Reading a nanobody's edits against a peptidylprolyl isomerase

The surface that this nanobody covers on its target, a peptidylprolyl isomerase from Sarcopterygii, is a pocket lined with aromatic side chains, together with the strands and loops around its rim. All structures and outcomes here are computed rather than measured, and every statement about binding comes from a predicted interface score.

Target sequence: MGVEVETISPGDGRTFPKKGQTCVVHYTGMLQNGKKFDSSRDRNKPFRFKTGRQEVIKGFEEGTAQMSLGQRAKLTCTPDVAYGATGHPGVIPPNATLIFDVELLRLE

Starting nanobody sequence: QLQLVESGGGLVQAGGSLRLSCTASGSAASVGWFRQGPGKEREFVAVIDKSSGRTYYVDSVKGRFTISRDNAKNTLYLQMNSLKSEDTAVYYCAALASEKVRAMYWGKGTRVTVSS

Folding the sequences together gives this model.
């Protein structure tokens, strides 16, 4: 339950995010029907977040923690690790499974 | 740091009205109201998008509740009319970031009790 991680392109297989580090990623977020709801690539600016600070939804944090530096992966986040029953009004419906295409660019 | 402070909750009889307020100390892309009834999960009530001004409501409150903003006071309101016992809940204000991967930021809540 939670997040499933499917490798698109391998990373170094040895350097993983540690609590307190800043992950620098590109991501595209989609609903299960393929509809995009957000993308850092569309903004041409990598997204940054610090692990262990609950800055992002649980599935995104847990999924990126399983990725090694340079890896690109598909994260499938069930509602319990995403927005659950509340959803994100107007964008993500209640009880939605979310799919993220994530590339771990840097750890700082 | 963004802070959200709700107020205006209380005890009201069925059919009555209340106006909830949420004062924010920062900025957010959208703000909204959620509620959690006894023994239930937190549920969406209403949201207003900062840039477009569009509003969205859960079906159970359409026609009865109105969300609005006062930008000068940085305050979000929820006008609740024709209240029903099932509206009894703790009402939370929430801030929604433009980046949809970010977690929602929540206030502490204000309690509304609707007596029959």
């Amino acid at each position: 339950m939670g997040v499933e991680v499917e490798t698109i392109s391998p990373g170094d297989g040895r350097t993983f995010p540690k609590k307190g580090q800043t992950c620098v990623v590109h991501y595209t977020g989609m609903l299960q029907n393929g509809k995009k709801f957000d993308s850092s690539r569309d903004r041409n600016k990598p997204f940054r977040f610090k692990t262990g600070r609950q800055e992002v939804i649980k599935g995104f944090e847990e999924g990126t923690a399983q990725m090694s530096l340079g890896q690109r992966a598909k994260l499938t986040c069930t509602p319990d690790v995403a927005y659950g029953a509340t959803g994100h009004p107007g964008v993500i419906p209640p009880n939605a499974t979310l799919i993220f295409d994530v590339e771990l660019l840097r750890l700082e | 740091q963004l802070q959200l402070v709700e107020s205006g909750g209380g005890l009201v009889q069925a059919g009555g009205s209340l106006r909830l307020s949420c004062t924010a100390s920062g900025s957010a892309a959208s703000v909204g109201w959620f509620r959690q009834g006894p023994g239930k999960e937190r549920e969406f009530v209403a949201v207003i998008d900062k840039s477009s001004g569009r509003t969205y409501y859960v079906d159970s409150v359409k026609g009865r509740f109105t969300i609005s903003r006062d930008n000068a006071k940085n305050t979000l309101y929820l006008q609740m009319n024709s209240l029903k016992s099932e509206d009894t809940a703790v009402y939370y204000c929430a801030a929604l970031a433009s980046e949809k991967v970010r977690a929602m930021y929540w206030g502490k809540g204000t309690r509304v009790t609707v007596s029959s």

Residues are numbered sequentially along each chain, without an antibody numbering scheme. At the start, binder residues 99 to 104 run across the pocket, while binder Phe34 and Phe44 meet the target loop that carries Pro89. Each step edits the parent sequence, meaning the best nanobody so far, and is compared with it.

The first step is R102Y. Binder Arg102 lies against target Phe47, forms a salt bridge with Glu55 and hydrogen-bonds through its backbone to Tyr83. The modelled interaction gets weaker. Tyrosine keeps the Phe47 and Tyr83 contacts but has no charge to pair with Glu55, which probably explains the loss.

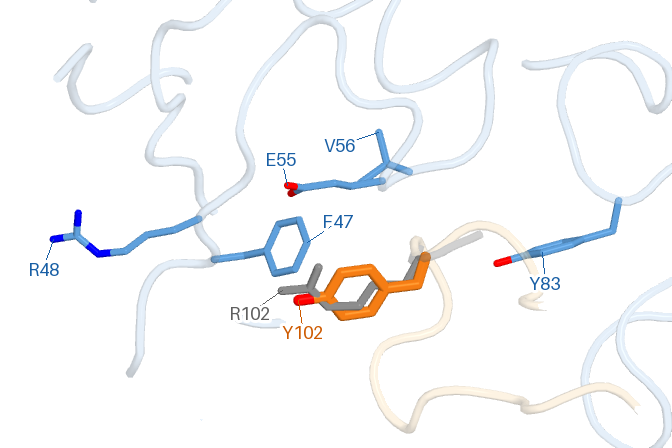
R102Y is shown with the old side chain in gray, the new one in orange, and target Phe47, Glu55 and Tyr83 in blue. In every panel, a dashed line is a polar contact in that particular model; the description keeps to bonds found in a majority of the models.

V101Y replaces a valine that sits among target Tyr27, Phe47, Val56, Phe60 and Phe100, its backbone bonded to that of Ile57. Predicted affinity is far lower. The nanobody can no longer be placed reliably, perhaps because the rigid ring is too large for the pocket.

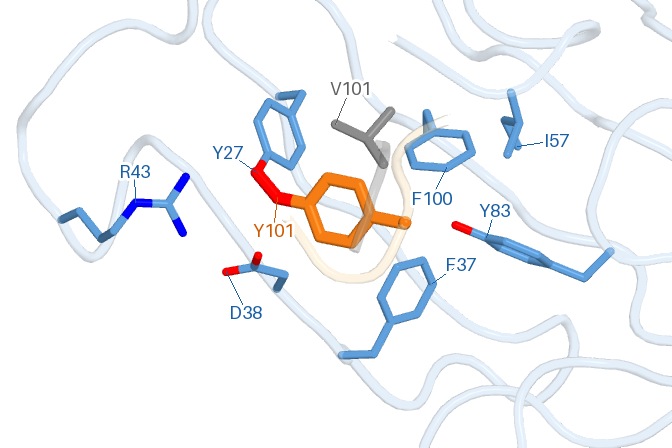
V101Y appears with target Tyr27, Ile57, Tyr83 and Phe100.

Next come S30R and A103V. Binder Ser30 has no steady partner, while Ala103 touches target Val56 and pairs backbones with Glu55. The variant is superior by the score and becomes the parent sequence. Arg30 hydrogen-bonds to the backbone of target Pro89, and Val103 keeps alanine's contacts while also resting against Glu55. Either the longer reach or the added bulk could be responsible.

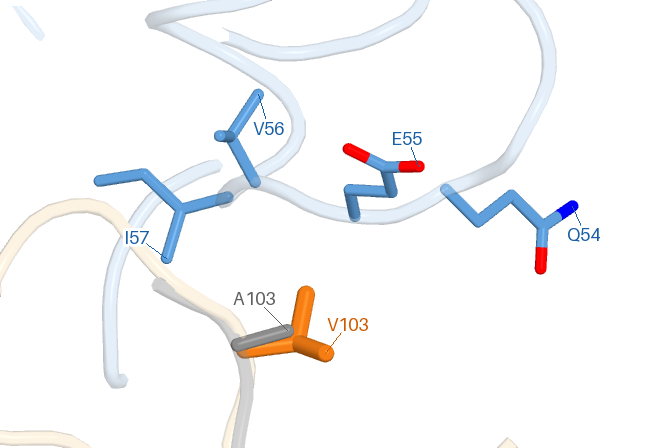
A103V is drawn beside target residues Gln54 to Ile57.

K100I and M104S are made together. Binder Lys100 lies along target Phe37, Asp38, His88 and Val91, with backbone bonds to Asp38 and Tyr83, and binder Met104 leans on Tyr83. The pair is expected to hurt badly. Isoleucine retains lysine's contacts and adds target Ile92, but serine hardly reaches Tyr83. Lost packing at 104 or lost charge at 100 may be the cost.

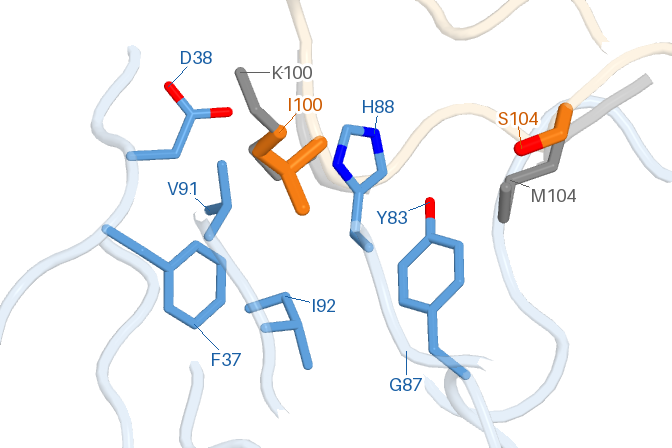
K100I and M104S are shown with target Phe37, Asp38, Tyr83 and Ile92.

S98E changes a serine that grazes target Asp38, and V101F changes the valine in the aromatic pocket. The modelled interaction gets much weaker. No dependable pose emerges, which again suggests that a ring at 101 is too bulky, though a new negative charge near Asp38 could also contribute.

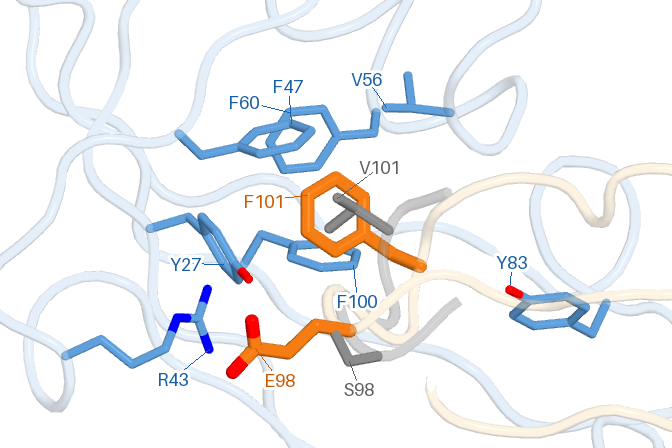
V101F and S98E appear with target Tyr27, Arg43, Phe60 and Phe100.

The next step combines V101M, in the same pocket, with M104S, at the methionine against target Tyr83. Predicted affinity is lower. Flexible Met101 keeps the pocket contacts, adding target Val56 and a backbone bond to Tyr83, but Ser104 only brushes Tyr83. Among other shifts, binder Arg102 loses its bonds to target Glu55 and Arg48, so losses at the rim may outweigh the gains.

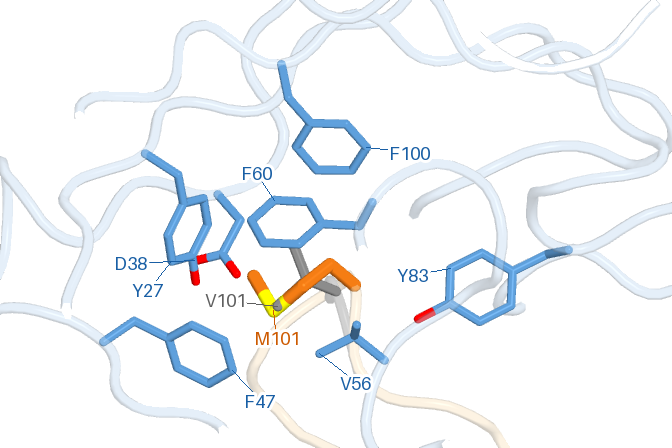
V101M is shown among target Tyr27, Phe47, Val56, Phe60 and Phe100.

K100P replaces the lysine that runs past target Phe37, Asp38, His88 and Val91. The score is essentially unchanged, and the parent sequence stays. Proline touches the same residues and keeps the backbone bond to Tyr83, but loses the one to Asp38, as expected without an amide hydrogen. Lysine's charge therefore seems dispensable in this setting.

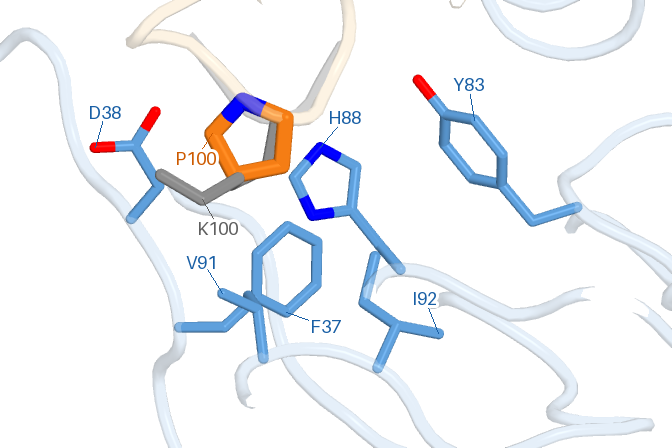
K100P is drawn with target Phe37, Asp38, His88 and Val91.

R30F and S98H alter the arginine bonded to target Pro89 and the serine near target Asp38. This variant is far inferior by the score. Phe30 finds no lasting partner, and His98 just skims target Arg43. Binder Phe44, Met104 and Trp106 also lose their contacts with target Pro89, Tyr83 and Thr86 respectively, suggesting a looser fit along that whole loop.

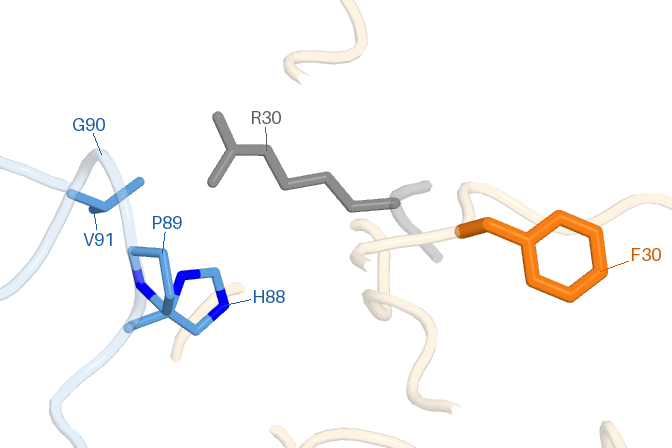
R30F appears beside target residues His88 to Val91.

R102N is paired with M104Y. In the parent sequence, Arg102 contacts target Phe47, Glu55, Tyr83 and the backbone of Arg48, while Met104 rests on Tyr83. Predicted affinity is much lower. There is no trustworthy pose to inspect and neither edit is isolated, although a short, neutral asparagine could not keep the salt bridge.

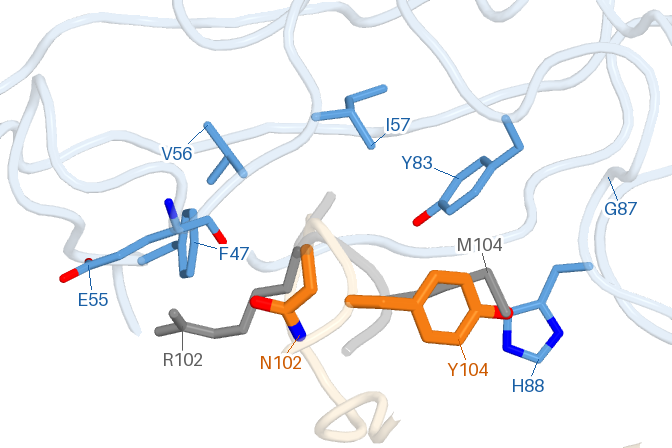
R102N and M104Y are shown with target Phe47, Glu55, Tyr83 and His88.

E99I and R102Q both replace residues that lie against target Phe47. The modelled interaction gets far weaker. Both new side chains still touch that ring, but glutamine lacks arginine's bonds to target Glu55 and Arg48. Packing alone seems unable to stand in for the charged residues, though either edit may carry the penalty.

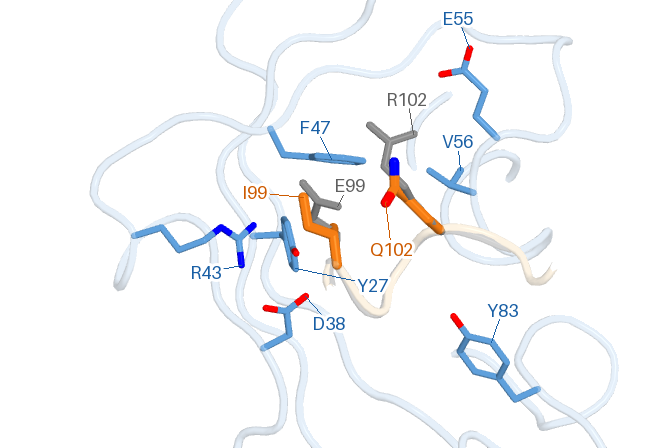
R102Q and E99I appear with target Arg43, Phe47 and Glu55.

L96M changes the leucine resting on target His88. The edit is expected to help and joins the parent sequence. Methionine touches the same residue, so the contacts do not explain the gain; its flexible chain may simply settle better against the ring.

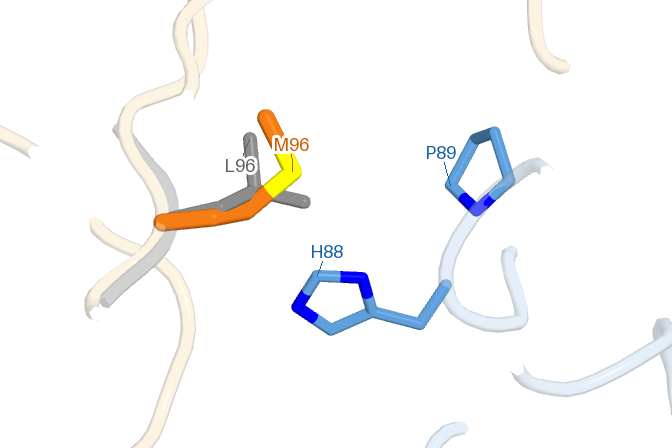
L96M is drawn next to target His88 and Pro89.

R30V and V103N replace the arginine at target Pro89 and the valine against target Glu55 and Val56. By the score, the result is greatly inferior. Asn103 adds hydrogen bonds to the backbone of target Gln54 and Val56 but stops packing against Glu55. Val30 makes no stable contact, and binder Met104 leaves target Tyr83. The new bonds apparently cannot repay these losses.

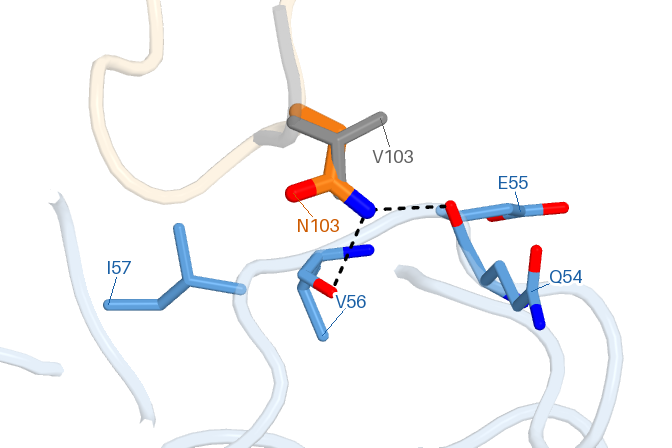
V103N is shown with target Gln54, Glu55 and Val56.

S98Y and V101M edit the serine close to target Asp38 and the valine in the pocket. Predicted affinity holds about level, and neither edit is kept. Tyr98 lies against target Arg43, while Met101 adds packing with target Val56 and Ile57. Contacts elsewhere are both gained and lost. Methionine appears to fit the pocket, but touching more residues need not improve a design.

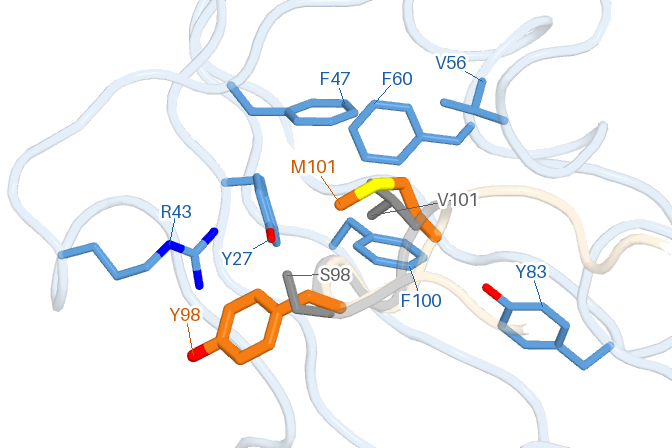
V101M and S98Y appear with target Arg43, Val56, Phe60 and Phe100.

R102H and V103I change neighbors that both engage target Glu55, one by a salt bridge and the other by packing and a backbone bond. The modelled interaction gets much weaker. The complex has no convincing pose. Histidine, shorter and mostly neutral, is probably a poor substitute for arginine, and isoleucine's own effect is unknown.

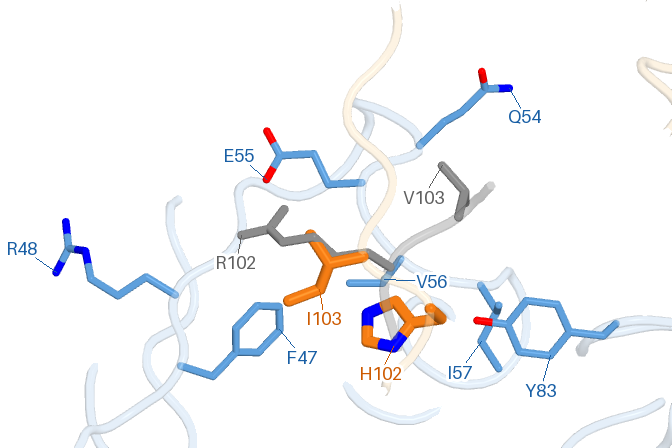
R102H and V103I are drawn with target Phe47, Arg48, Glu55 and Val56.

R30S and R102F exchange the arginines that reach target Pro89 and Glu55 respectively. Together they are expected to hurt severely. The nanobody's placement becomes uncertain, plausibly because polar links on separate parts of the rim disappear at once.

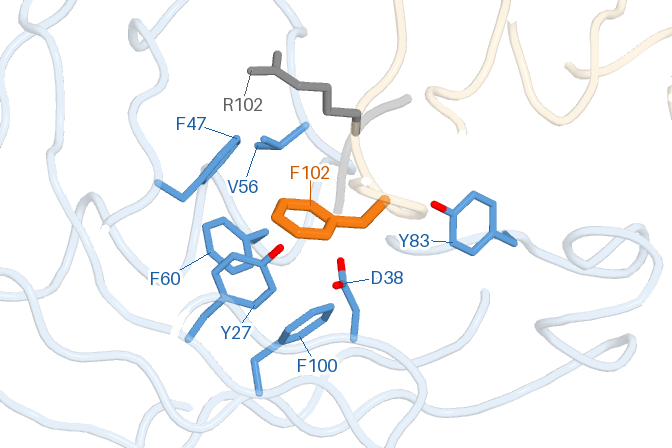
R102F is shown with target Tyr27, Phe47, Val56 and Tyr83.

V101Q and R102Y replace the valine in the pocket and the arginine paired with target Glu55. Predicted affinity is far lower. No reliable pose is found. R102Y is already unfavorable alone, and a polar amide in the hydrophobic pocket likely adds to the cost.

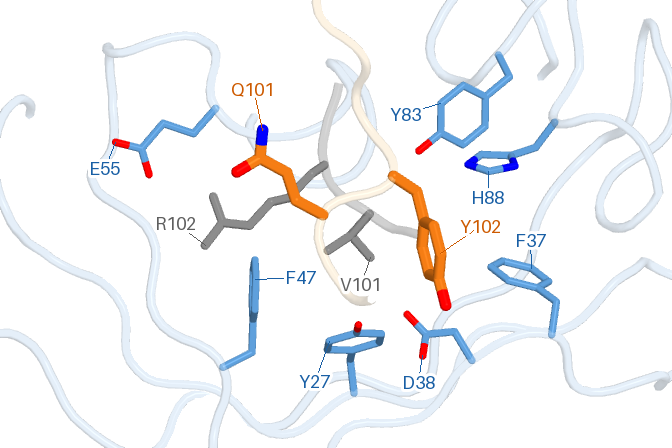
V101Q and R102Y are laid onto the earlier design's pose, with target Tyr27, Phe47, Glu55 and Tyr83.

E99V edits the glutamate that lies against target Phe47. The variant is much inferior by the score. Valine still touches Phe47, while binder Val47 loses target Pro89 and binder Glu41 gains target Ala85. These small shifts do not explain so large a drop, though glutamate's charge may suit nearby target Arg43.

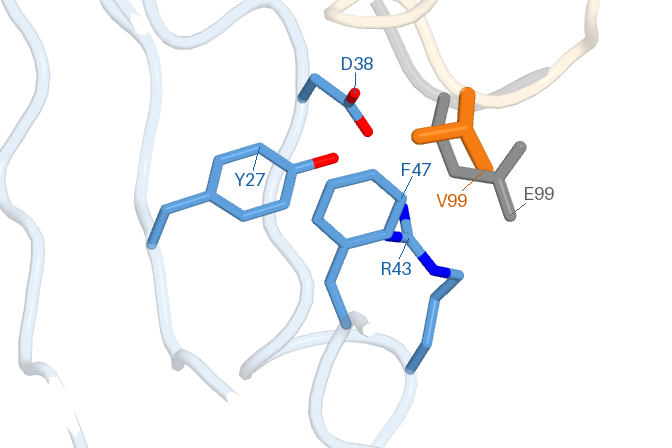
E99V appears with target Tyr27, Asp38, Arg43 and Phe47.

V31M and M104Y change a valine with no steady target contact and the methionine on target Tyr83. The modelled interaction gets stronger, and both edits enter the parent sequence. Tyr104 spreads across target Tyr83, Thr86 and His88 and hydrogen-bonds to the backbone of Gly87. A broad ring with a polar tip plausibly suits this loop, although Met31, still without a target partner, could contribute indirectly.

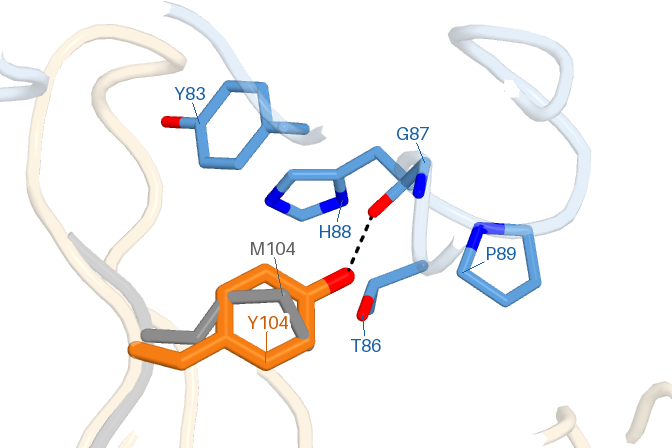
M104Y is drawn with target Tyr83, Thr86, Gly87 and His88.

R30M and K100P replace the arginine bonded to target Pro89 and the lysine along target Phe37, Asp38, His88 and Val91. Predicted affinity is much lower. Met30 loses the Pro89 bond and only grazes His88, while Pro100 leaves His88 and trades a backbone bond with Asp38 for one with Tyr83. Since K100P alone is neutral in an earlier parent sequence, losing Arg30 is the likelier cause, though the edits may interact.

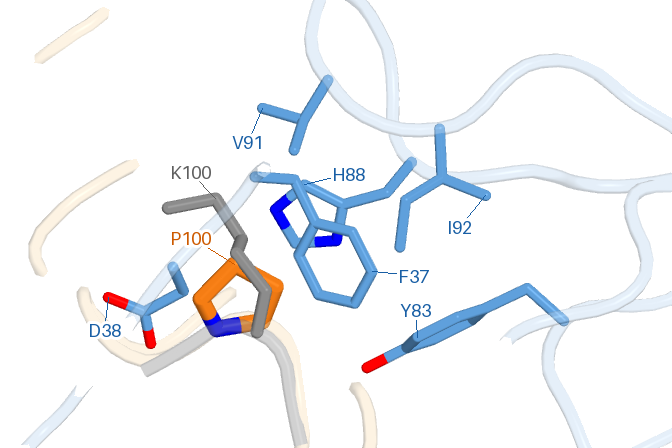
K100P is shown among target Phe37, Asp38, Tyr83, His88 and Val91.

The best design of the series carries S30R, V31M, L96M, A103V and M104Y. It is far superior to the start by the score, and its interface is predicted with confidence.

Final nanobody sequence: QLQLVESGGGLVQAGGSLRLSCTASGSAARMGWFRQGPGKEREFVAVIDKSSGRTYYVDSVKGRFTISRDNAKNTLYLQMNSLKSEDTAVYYCAAMASEKVRVYYWGKGTRVTVSS

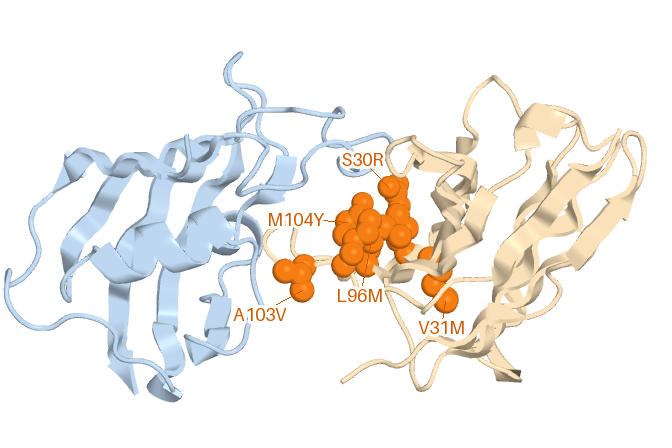
The whole final complex has the target in pale blue and the binder in pale orange, with side chains that differ from the start as orange spheres.

Against this target, the predictions favor a compact hydrophobic side chain at binder position 101, where valine sits in the aromatic pocket and flexible methionine appears tolerated. Beside it they favor Glu99 on target Phe47, Arg102 for its salt bridge to target Glu55, and Val103 against target Glu55 and Val56. Lys100 covers target Phe37 and Asp38, with proline matching it in one setting. For the target loop from Tyr83 to Pro89, the preferred binder residues are Tyr104 and Met96 for packing and Arg30 for a backbone hydrogen bond, supported by the unchanged Phe34, Phe44, Val47 and Trp106. The evidence at 30, 103 and 104 comes only from paired edits.

The predictions argue against aromatic or polar side chains at 101, branched hydrophobic ones at 99, serine at 104, and giving up either Arg30 or Arg102. Extra contacts elsewhere are not expected to make up for losing these polar links and the packing around the rim.